Student: The target is a globin domain-containing protein from Lipomyces, and the site is a mostly helical surface mixing nonpolar and charged residues.

Its sequence: MAVADPITISLTTDEIALVQDSWAEATTPNAANGDEPATAIASILYNGLFSLHPELKELFDDINSQSASLGAVLGVAIGALSDIESITPALESLGKLHGRIPSVQPEHFDVVGKILIATLSDKFGEKWTLELQTPWVKVYAYVSGRIVASMLAVRDANV

The starting 64-residue minibinder: QEKLFRYFRKMTTSELVEMLEEMARDFDENAPSMSDEEVEEKYSEISALLMVLAESMLEDRRSQ

Here is the predicted structure of the unmutated complex.
């Protein structure tokens, strides 16, 4: 098996601040909506995934606890962008966990990524610029890439 | 579990990051020998920690 280059991320200090500030804004509690900001985003992502892949919904119906973990993973990675290596082992552990769920596929993470960007674009409207989108795409690619690589490695060892 | 959340919420963001690193390392060392039930329990513990850590990071940023 050929060894792939390590998955890495390179963001400027300004790009880190843009992602962290927009995440904090996107997850700010709204008094009218009752305040589940990171869980609310995770619910939107999972509902979008299930709309496109309904076969996953029954697998994840015991999974109301799982929707909180996606929002939490994103929040932790975003909060740790200045020292992302501190949480990369946790991303790899999560990948190993996903490797024990045979129906989860790499393409599902791509779908979630597209829904995330669309959700943020809708939320920020005209404030959603290419300058803001570019670092967000890099962050999600890093998070999902570490999880997927670890997930596939576990499955290949068990087949 | 509410007991885990109360425990983690007493910790600083730095302490939570250190604990996350320790739990991930422990999981990686032991995962090949763990049953599915043990993996599920570890996942629940890591998930609780991640939820509190994400809250703590947002609170720190908003408090600046």
């Amino acid at each position: 098996m050929a060894v792939a280059d390590p998955i890495t991320i390179s963001l400027t200090t300004d790009e880190i601040a843009l992602v962290q500030d927009s995440w904090a804004e996107a997850t700010t509690p709204n008094a009218a909506n009752g305040d589940e900001p990171a869980t609310a985003i995770a619910s939107i992502l999972y509902n979008g995934l299930f709309s496109l892949h309904p076969e996953l919904k029954e697998l994840f119906d015991d999974i109301n606890s799982q929707s909180a973990s996606l929002g939490a993973v994103l929040g932790v990675a975003i909060g740790a962008l200045s020292d992302i290596e501190s949480i990369t082992p946790a991303l790899e552990s999560l990948g190993k966990l996903h490797g024990r769920i045979p129906s989860v596929q790499p393409e599902h993470f791509d779908v979630v990524g597209k829904i995330l960007i669309a959700t943020l674009s809708d939320k920020f409207g005209e404030k959603w610029t290419l300058e803001l989108q570019t670092p967000w795409v890099k962050v999600y690619a890093y998070v999902s890439g570490r999880i997927v690589a670890s997930m596939l490695a576990v499955r290949d060892a068990n087949v | 579990q509410e007991k885990l959340f109360r425990y983690f919420r007493k910790m600083t963001t730095s302490e939570l990051v250190e604990m996350l690193e320790e739990m991930a390392r422990d999981f990686d060392e032991n995962a090949p020998s763990m049953s599915d039930e043990e993996v599920e329990e570890k996942y629940s513990e890591i998930s609780a920690l991640l939820m509190v850590l994400a809250e703590s990071m947002l609170e720190d940023r908003r408090s600046q």

How do they meet?

Tutor: The structures, and every verdict on whether a substitution strengthens, weakens or maintains binding, are computed rather than measured. The binder's second helix lies along target Ser86 to Arg100, while its third crosses target Leu97, Ala72 and Val76 to reach Gln20 and Thr27.

Student: What does Tyr43→Trp + Leu50→Asn do to the binder?

Tutor: It is predicted to be severely damaging. Tyr43 rests against target Gln66, Leu94 and Leu97, and Leu50 against target Val76. The variant has no reliable placement; polar asparagine may suit this greasy surface poorly.

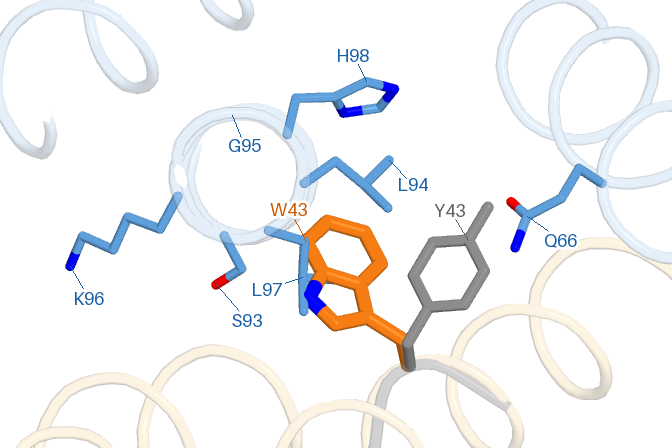
Tyr43→Trp is laid onto the earlier pose, old side chain gray and new orange, with target Gln66, Leu94 and Leu97 in blue. Throughout, dashed lines are the polar contacts of just the one model drawn; the description keeps to bonds found in a majority of the models.

Student: And Ala24→Trp + Met57→Leu + Arg61→Lys?

Tutor: Binding is predicted to be greatly impaired. Originally, Ala24 meets target Pro89 and Ala90, Met57 covers target Val76, Gly79 and Ala80, and Arg61 pairs with target Asp21. The new arrangement is too uncertain to assign blame.

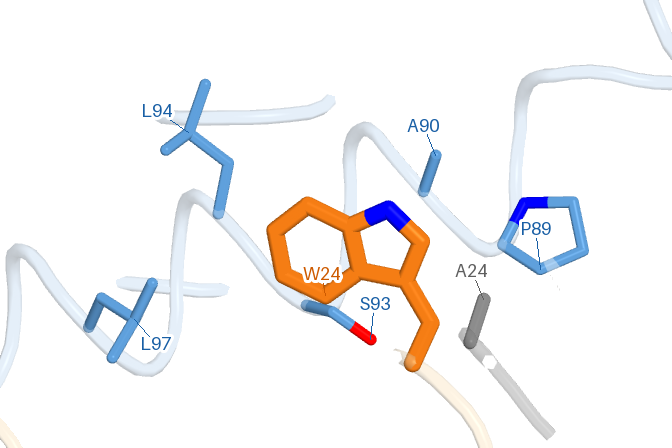
Ala24→Trp is shown with target Pro89, Ala90 and Ser93.

Student: What about Leu53→Glu + Met57→Phe?

Tutor: The pair is predicted to destabilize the complex sharply. Both original residues touch target Val76, where burying a charge could be costly, but no dependable pose shows the new contacts.

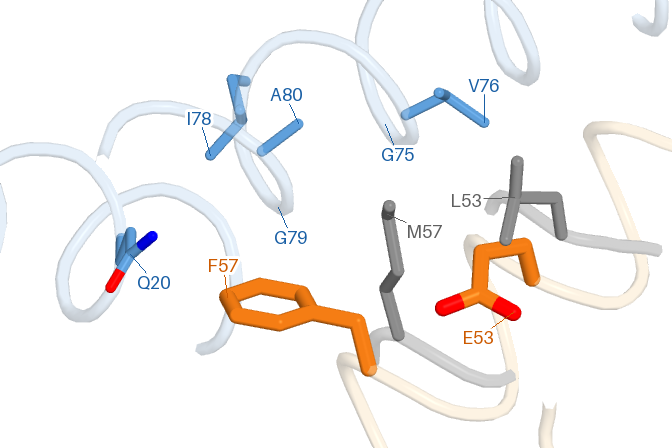
Leu53→Glu + Met57→Phe appears with target Val76, Gly79 and Ala80.

Student: How does Asp28→Met + Ala54→Tyr + Arg62→Tyr fare?

Tutor: It is predicted to be highly deleterious, and its docking is uncertain. Methionine cannot reproduce Asp28's salt bridge to target Lys96, and Arg62's hydrogen bonds to target Ala24 and Thr27 are also at risk.

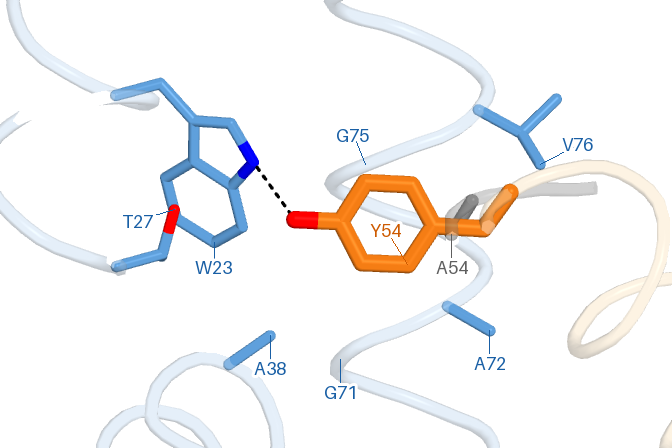
Ala54→Tyr is drawn with target Ala72, Gly75 and Val76.

Student: And Ser47→Asp + Leu58→His?

Tutor: This is predicted to impair binding severely. Ser47 only grazes target Ser69, while Leu58 leans on target Ala24. Histidine may serve that nonpolar contact badly, though the variant cannot be placed reliably.

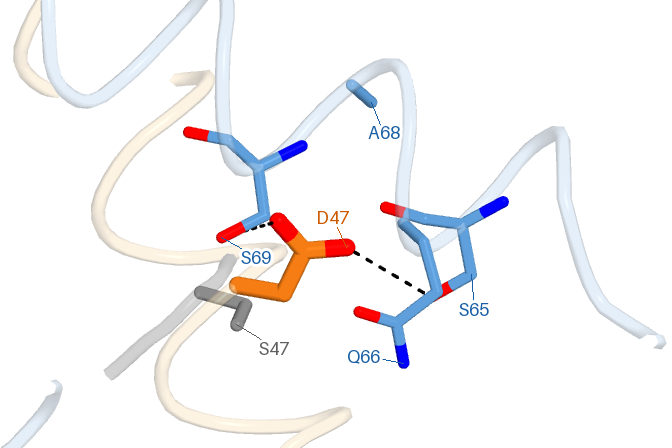
Ser47→Asp is shown with target Gln66, Ala68 and Ser69.

Student: What comes of Tyr43→Glu + Arg61→Ala?

Tutor: It is predicted to be very damaging. Glu43 keeps target Leu97 but loses Gln66 and Leu94. Ala61 gives up the hydrogen bond to target Gln20 and the salt bridge to Asp21, so both ends of the helix probably lose grip.

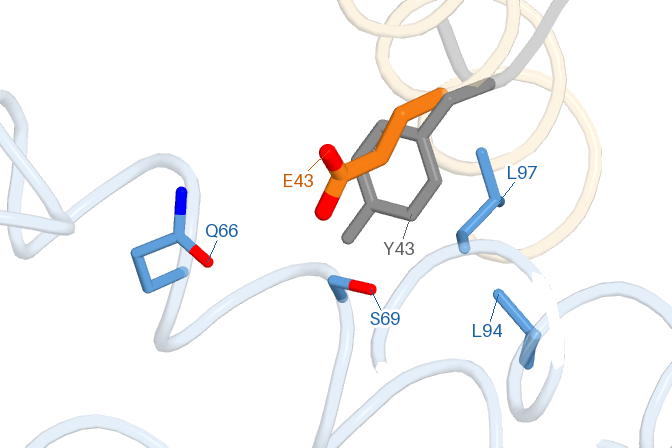
Tyr43→Glu appears with target Gln66, Leu94 and Leu97.

Student: And Glu21→Ala + Ala54→Ile + Arg62→Tyr?

Tutor: The complex is predicted to be greatly destabilized, with no trustworthy pose. Ala54 sits against target Ala72 and Gly75, perhaps leaving no room for isoleucine or tyrosine. However, both rounds that enlarge it also replace Arg62.

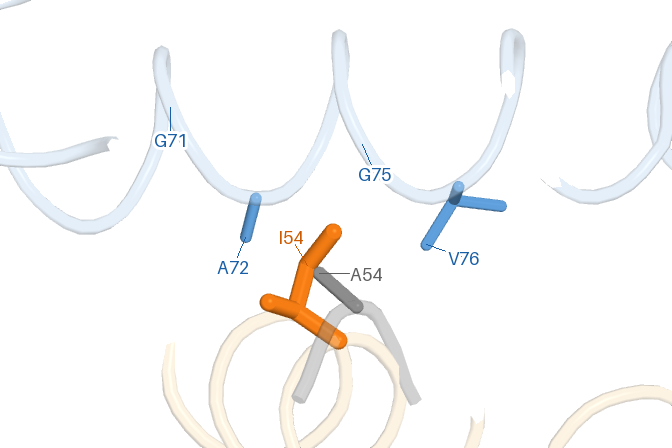
Ala54→Ile is drawn with target Ala72 and Gly75.

Student: What about Glu40→Arg + Leu50→Phe?

Tutor: This is predicted to improve binding, and it becomes the running best. Phe50 keeps leucine's contact with target Val76 and adds Val73, Ala90 and Leu94, suggesting the ring fills a nonpolar hollow. Arg40 merely brushes target Ile63, and binder Ala31 loses its backbone hydrogen bond to target Arg100. Neither substitution is tested alone.

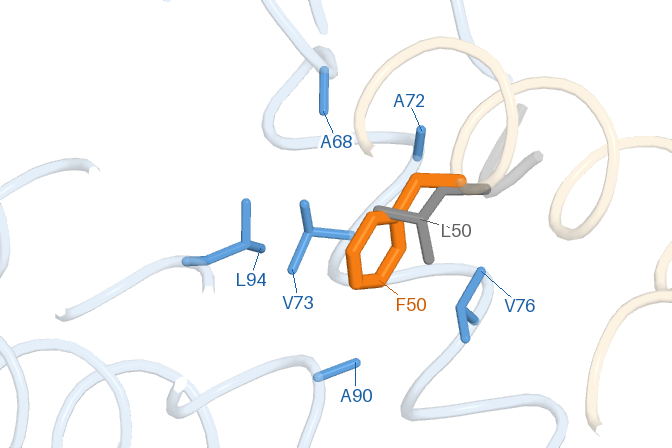
Leu50→Phe is shown with target Val73, Val76, Ala90 and Leu94.

Student: On that design, what does Gln1→Asn + Glu21→Asn + Ala31→Met do?

Tutor: It is predicted to be advantageous, and all three carry forward. Asn21 hydrogen-bonds to the backbone of target Ser86, a residue glutamate simply rests against. Met31 restores the backbone bond to target Arg100 and reaches target Val154. Position 1 makes no lasting contact. Elsewhere, some packing is lost, but so is a possible repulsion between binder Glu55 and target Glu36.

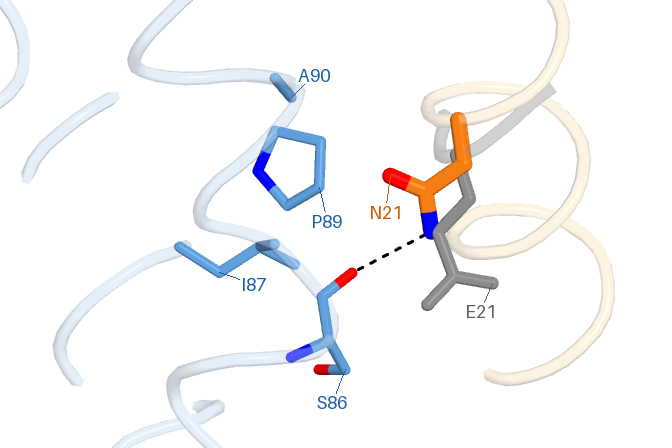
Glu21→Asn appears with target Ser86, Ile87 and Pro89.

Student: And Met31→Ile + Arg61→Asn?

Tutor: Against the new running best, it is predicted to be strongly deleterious. Ile31 keeps the backbone bond but trades target Val154 for Lys96. Asn61, short and uncharged, lets go of target Gln20 and Asp21.

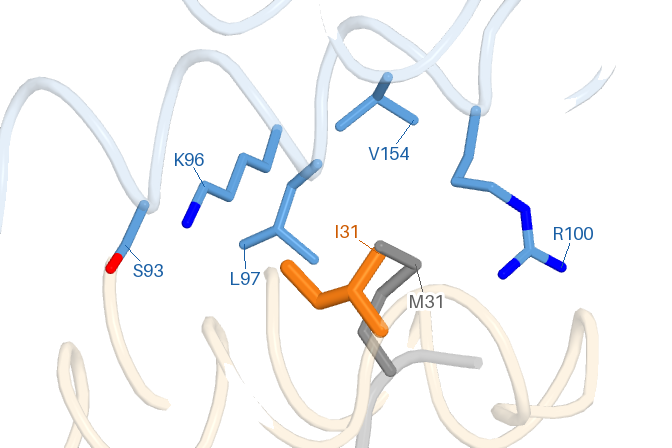
Met31→Ile is drawn with target Lys96, Arg100 and Val154.

Student: How about Ala24→Trp + Ser44→Gln?

Tutor: It is predicted to destabilize the complex greatly. Trp24 lies against target Ala90 and Ser93, but both its own backbone and binder Asp28 stop hydrogen-bonding to that serine, possibly through crowding. Position 44 stays off the interface.

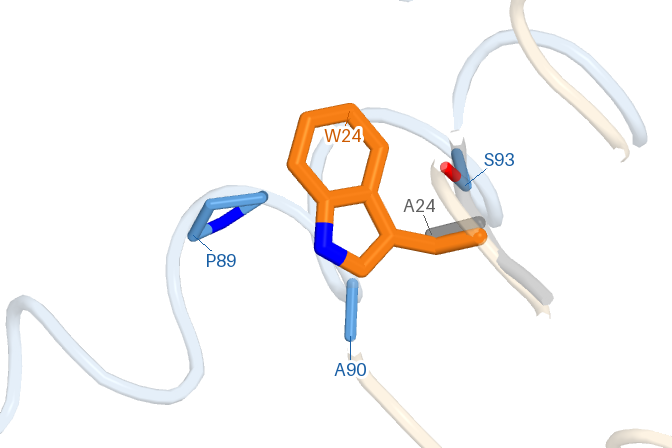
Ala24→Trp is shown with target Pro89, Ala90 and Ser93.

Student: And Ser44→Asp + Ser47→Glu?

Tutor: That is predicted to be neutral, so the running best stands. Glu47 gains contact with target Ser69, while Asp44 has no steady partner. These positions seem peripheral enough to accept charge.

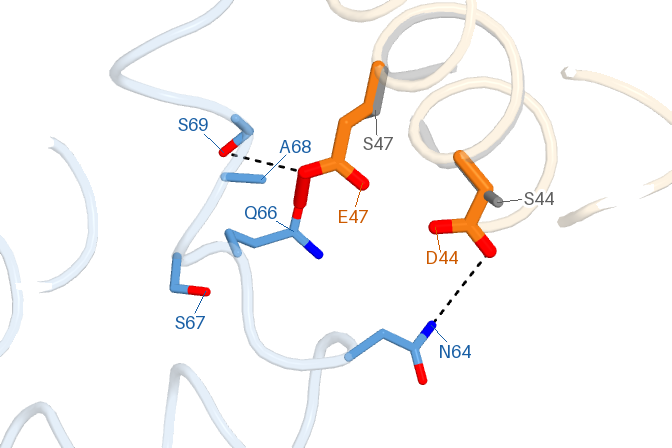
Ser44→Asp + Ser47→Glu appears with target Gln66, Ala68 and Ser69.

Student: What follows from Ala24→Phe + Arg61→Trp?

Tutor: Binding is predicted to be impaired. Phe24 reaches target Leu94 but forfeits the backbone bond to Ser93, and binder Asn21 loses its bond to target Ser86. Trp61 touches target Gln20 and Asp21 without arginine's polar bonds. Extra packing apparently fails to compensate.

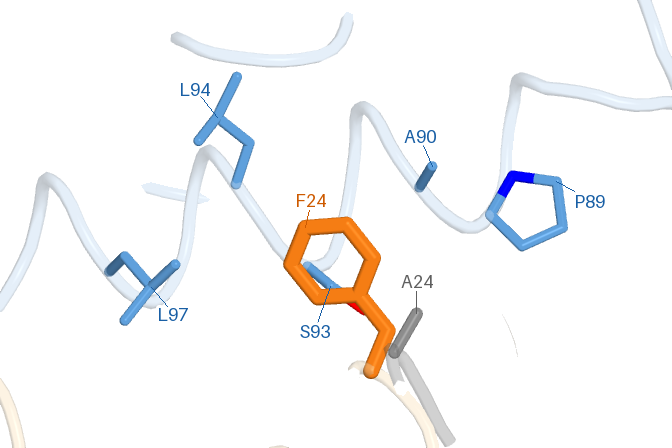
Ala24→Phe is drawn with target Ala90, Ser93 and Leu94.

Student: And Ala24→Leu + Phe50→Leu + Arg62→Gln?

Tutor: This round is predicted to be damaging. Leu24 lacks the backbone bond to target Ser93, Leu50 retains only target Leu94, and Gln62 skims target Thr28 instead of bonding to Ala24 and Thr27. Any of these could contribute.

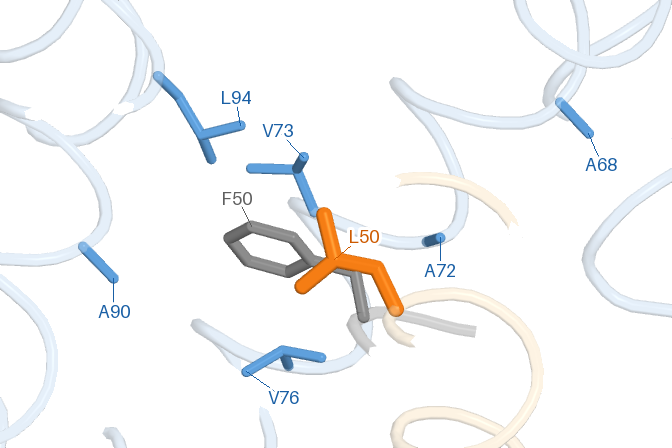
Phe50→Leu is shown with target Val73, Val76 and Leu94.

Student: What about Ala24→Tyr + Phe27→Asn + Arg61→Asn?

Tutor: It is predicted to be highly deleterious. Tyr24 gains packing but loses the bond to target Ser93. Asn27 surrenders the ring's broad contact with target Lys96 and Leu97, and Asn61 again holds nothing steadily.

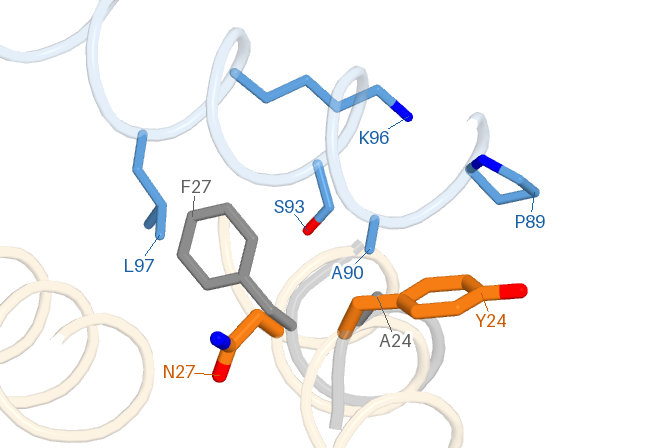
Ala24→Tyr + Phe27→Asn appears with target Ser93, Lys96 and Leu97.

Student: And Ala24→Leu + Met34→Glu?

Tutor: Together they are predicted to impair binding greatly. Backbone hydrogen bonds vanish from position 24 to target Ser93 and from position 34 to target Arg100. Despite its opposite charge, Glu34 scarcely meets that arginine.

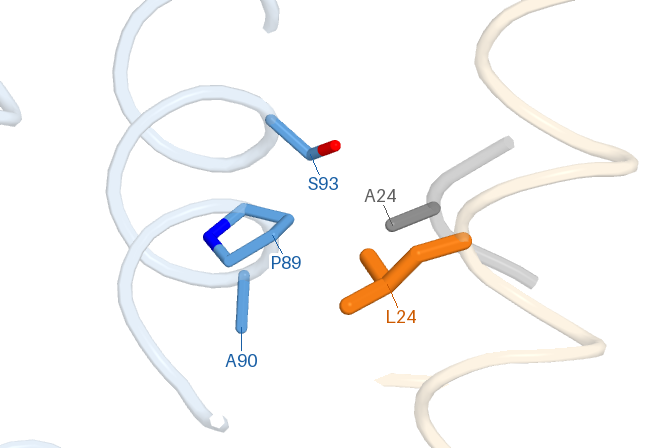
Ala24→Leu is drawn with target Pro89, Ala90 and Ser93.

Student: How does Met31→Lys + Val39→Asn do?

Tutor: It is predicted to be severely damaging. Lys31 loses target Val154 and the bond to Arg100, settling against target Lys96, where like charges may repel. Asn39 still touches target Arg100, while binder Asp28 loses its bond to target Ser93.

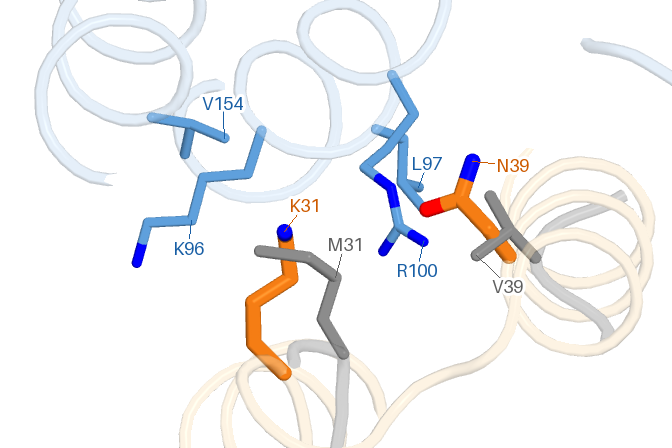
Met31→Lys + Val39→Asn is shown with target Lys96, Arg100 and Val154.

Student: And Ile46→Phe + Arg61→His?

Tutor: The pair is predicted to stabilize the complex, and both are kept. Where isoleucine hardly reaches target Leu97, Phe46 presses on it and on target Ser93. His61 stays against target Gln20 and replaces the salt bridge to Asp21 with a hydrogen bond. The gain may reflect fuller packing with a polar link preserved, but the two effects are not separated.

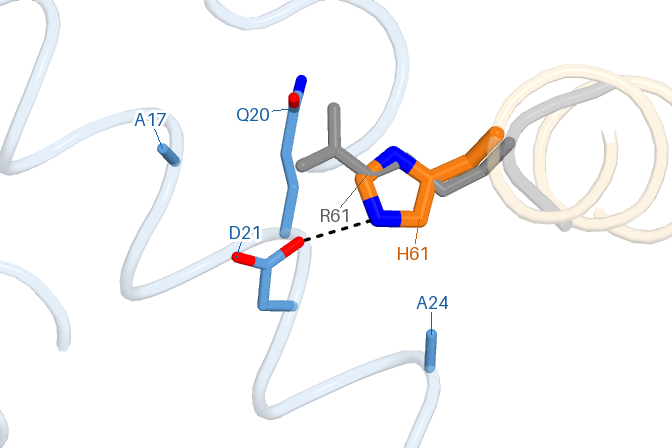
Arg61→His appears with target Gln20, Asp21 and Ala24.

Student: Which design is best overall?

Tutor: That one, which is predicted to bind far better than the start: NEKLFRYFRKMTTSELVEMLNEMARDFDENMPSMSDEEVREKYSEFSALFMVLAESMLEDHRSQ

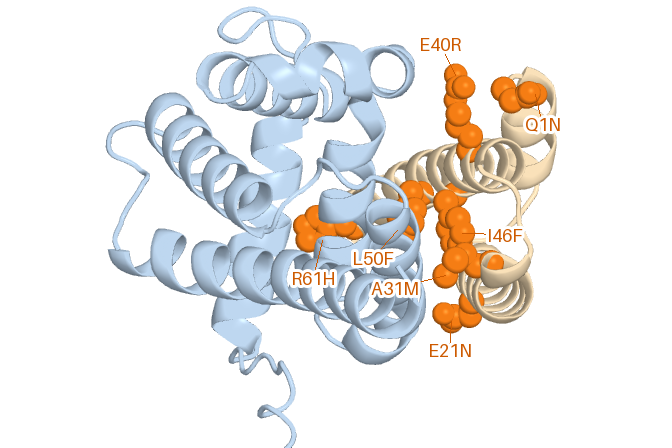
The whole final complex shows the target in pale blue, the binder in pale orange and side chains differing from the start as orange spheres.

Student: So what does this target want from a binder?

Tutor: The predictions favor an aromatic center, with binder Phe27, Tyr43, Phe46 and Phe50 covering the patch around target Val73, Val76, Leu94 and Leu97. Nonpolar Leu53 and Met57 flank it, and Met31 reaches target Val154. Around this they favor polar links from binder to target: Asn21 to Ser86, Asp28 to Ser93 and Lys96, Asp36 and the backbones of Met31 and Met34 to Arg100, histidine or arginine at 61 to Asp21, and Arg62 to Thr27.

They disfavor enlarging binder Ala24 or Ala54, putting polar residues into the nonpolar center, placing lysine at 31, and giving up the hydrogen bonds at 61 and 62. Because every round combines substitutions, each of these preferences remains an inference.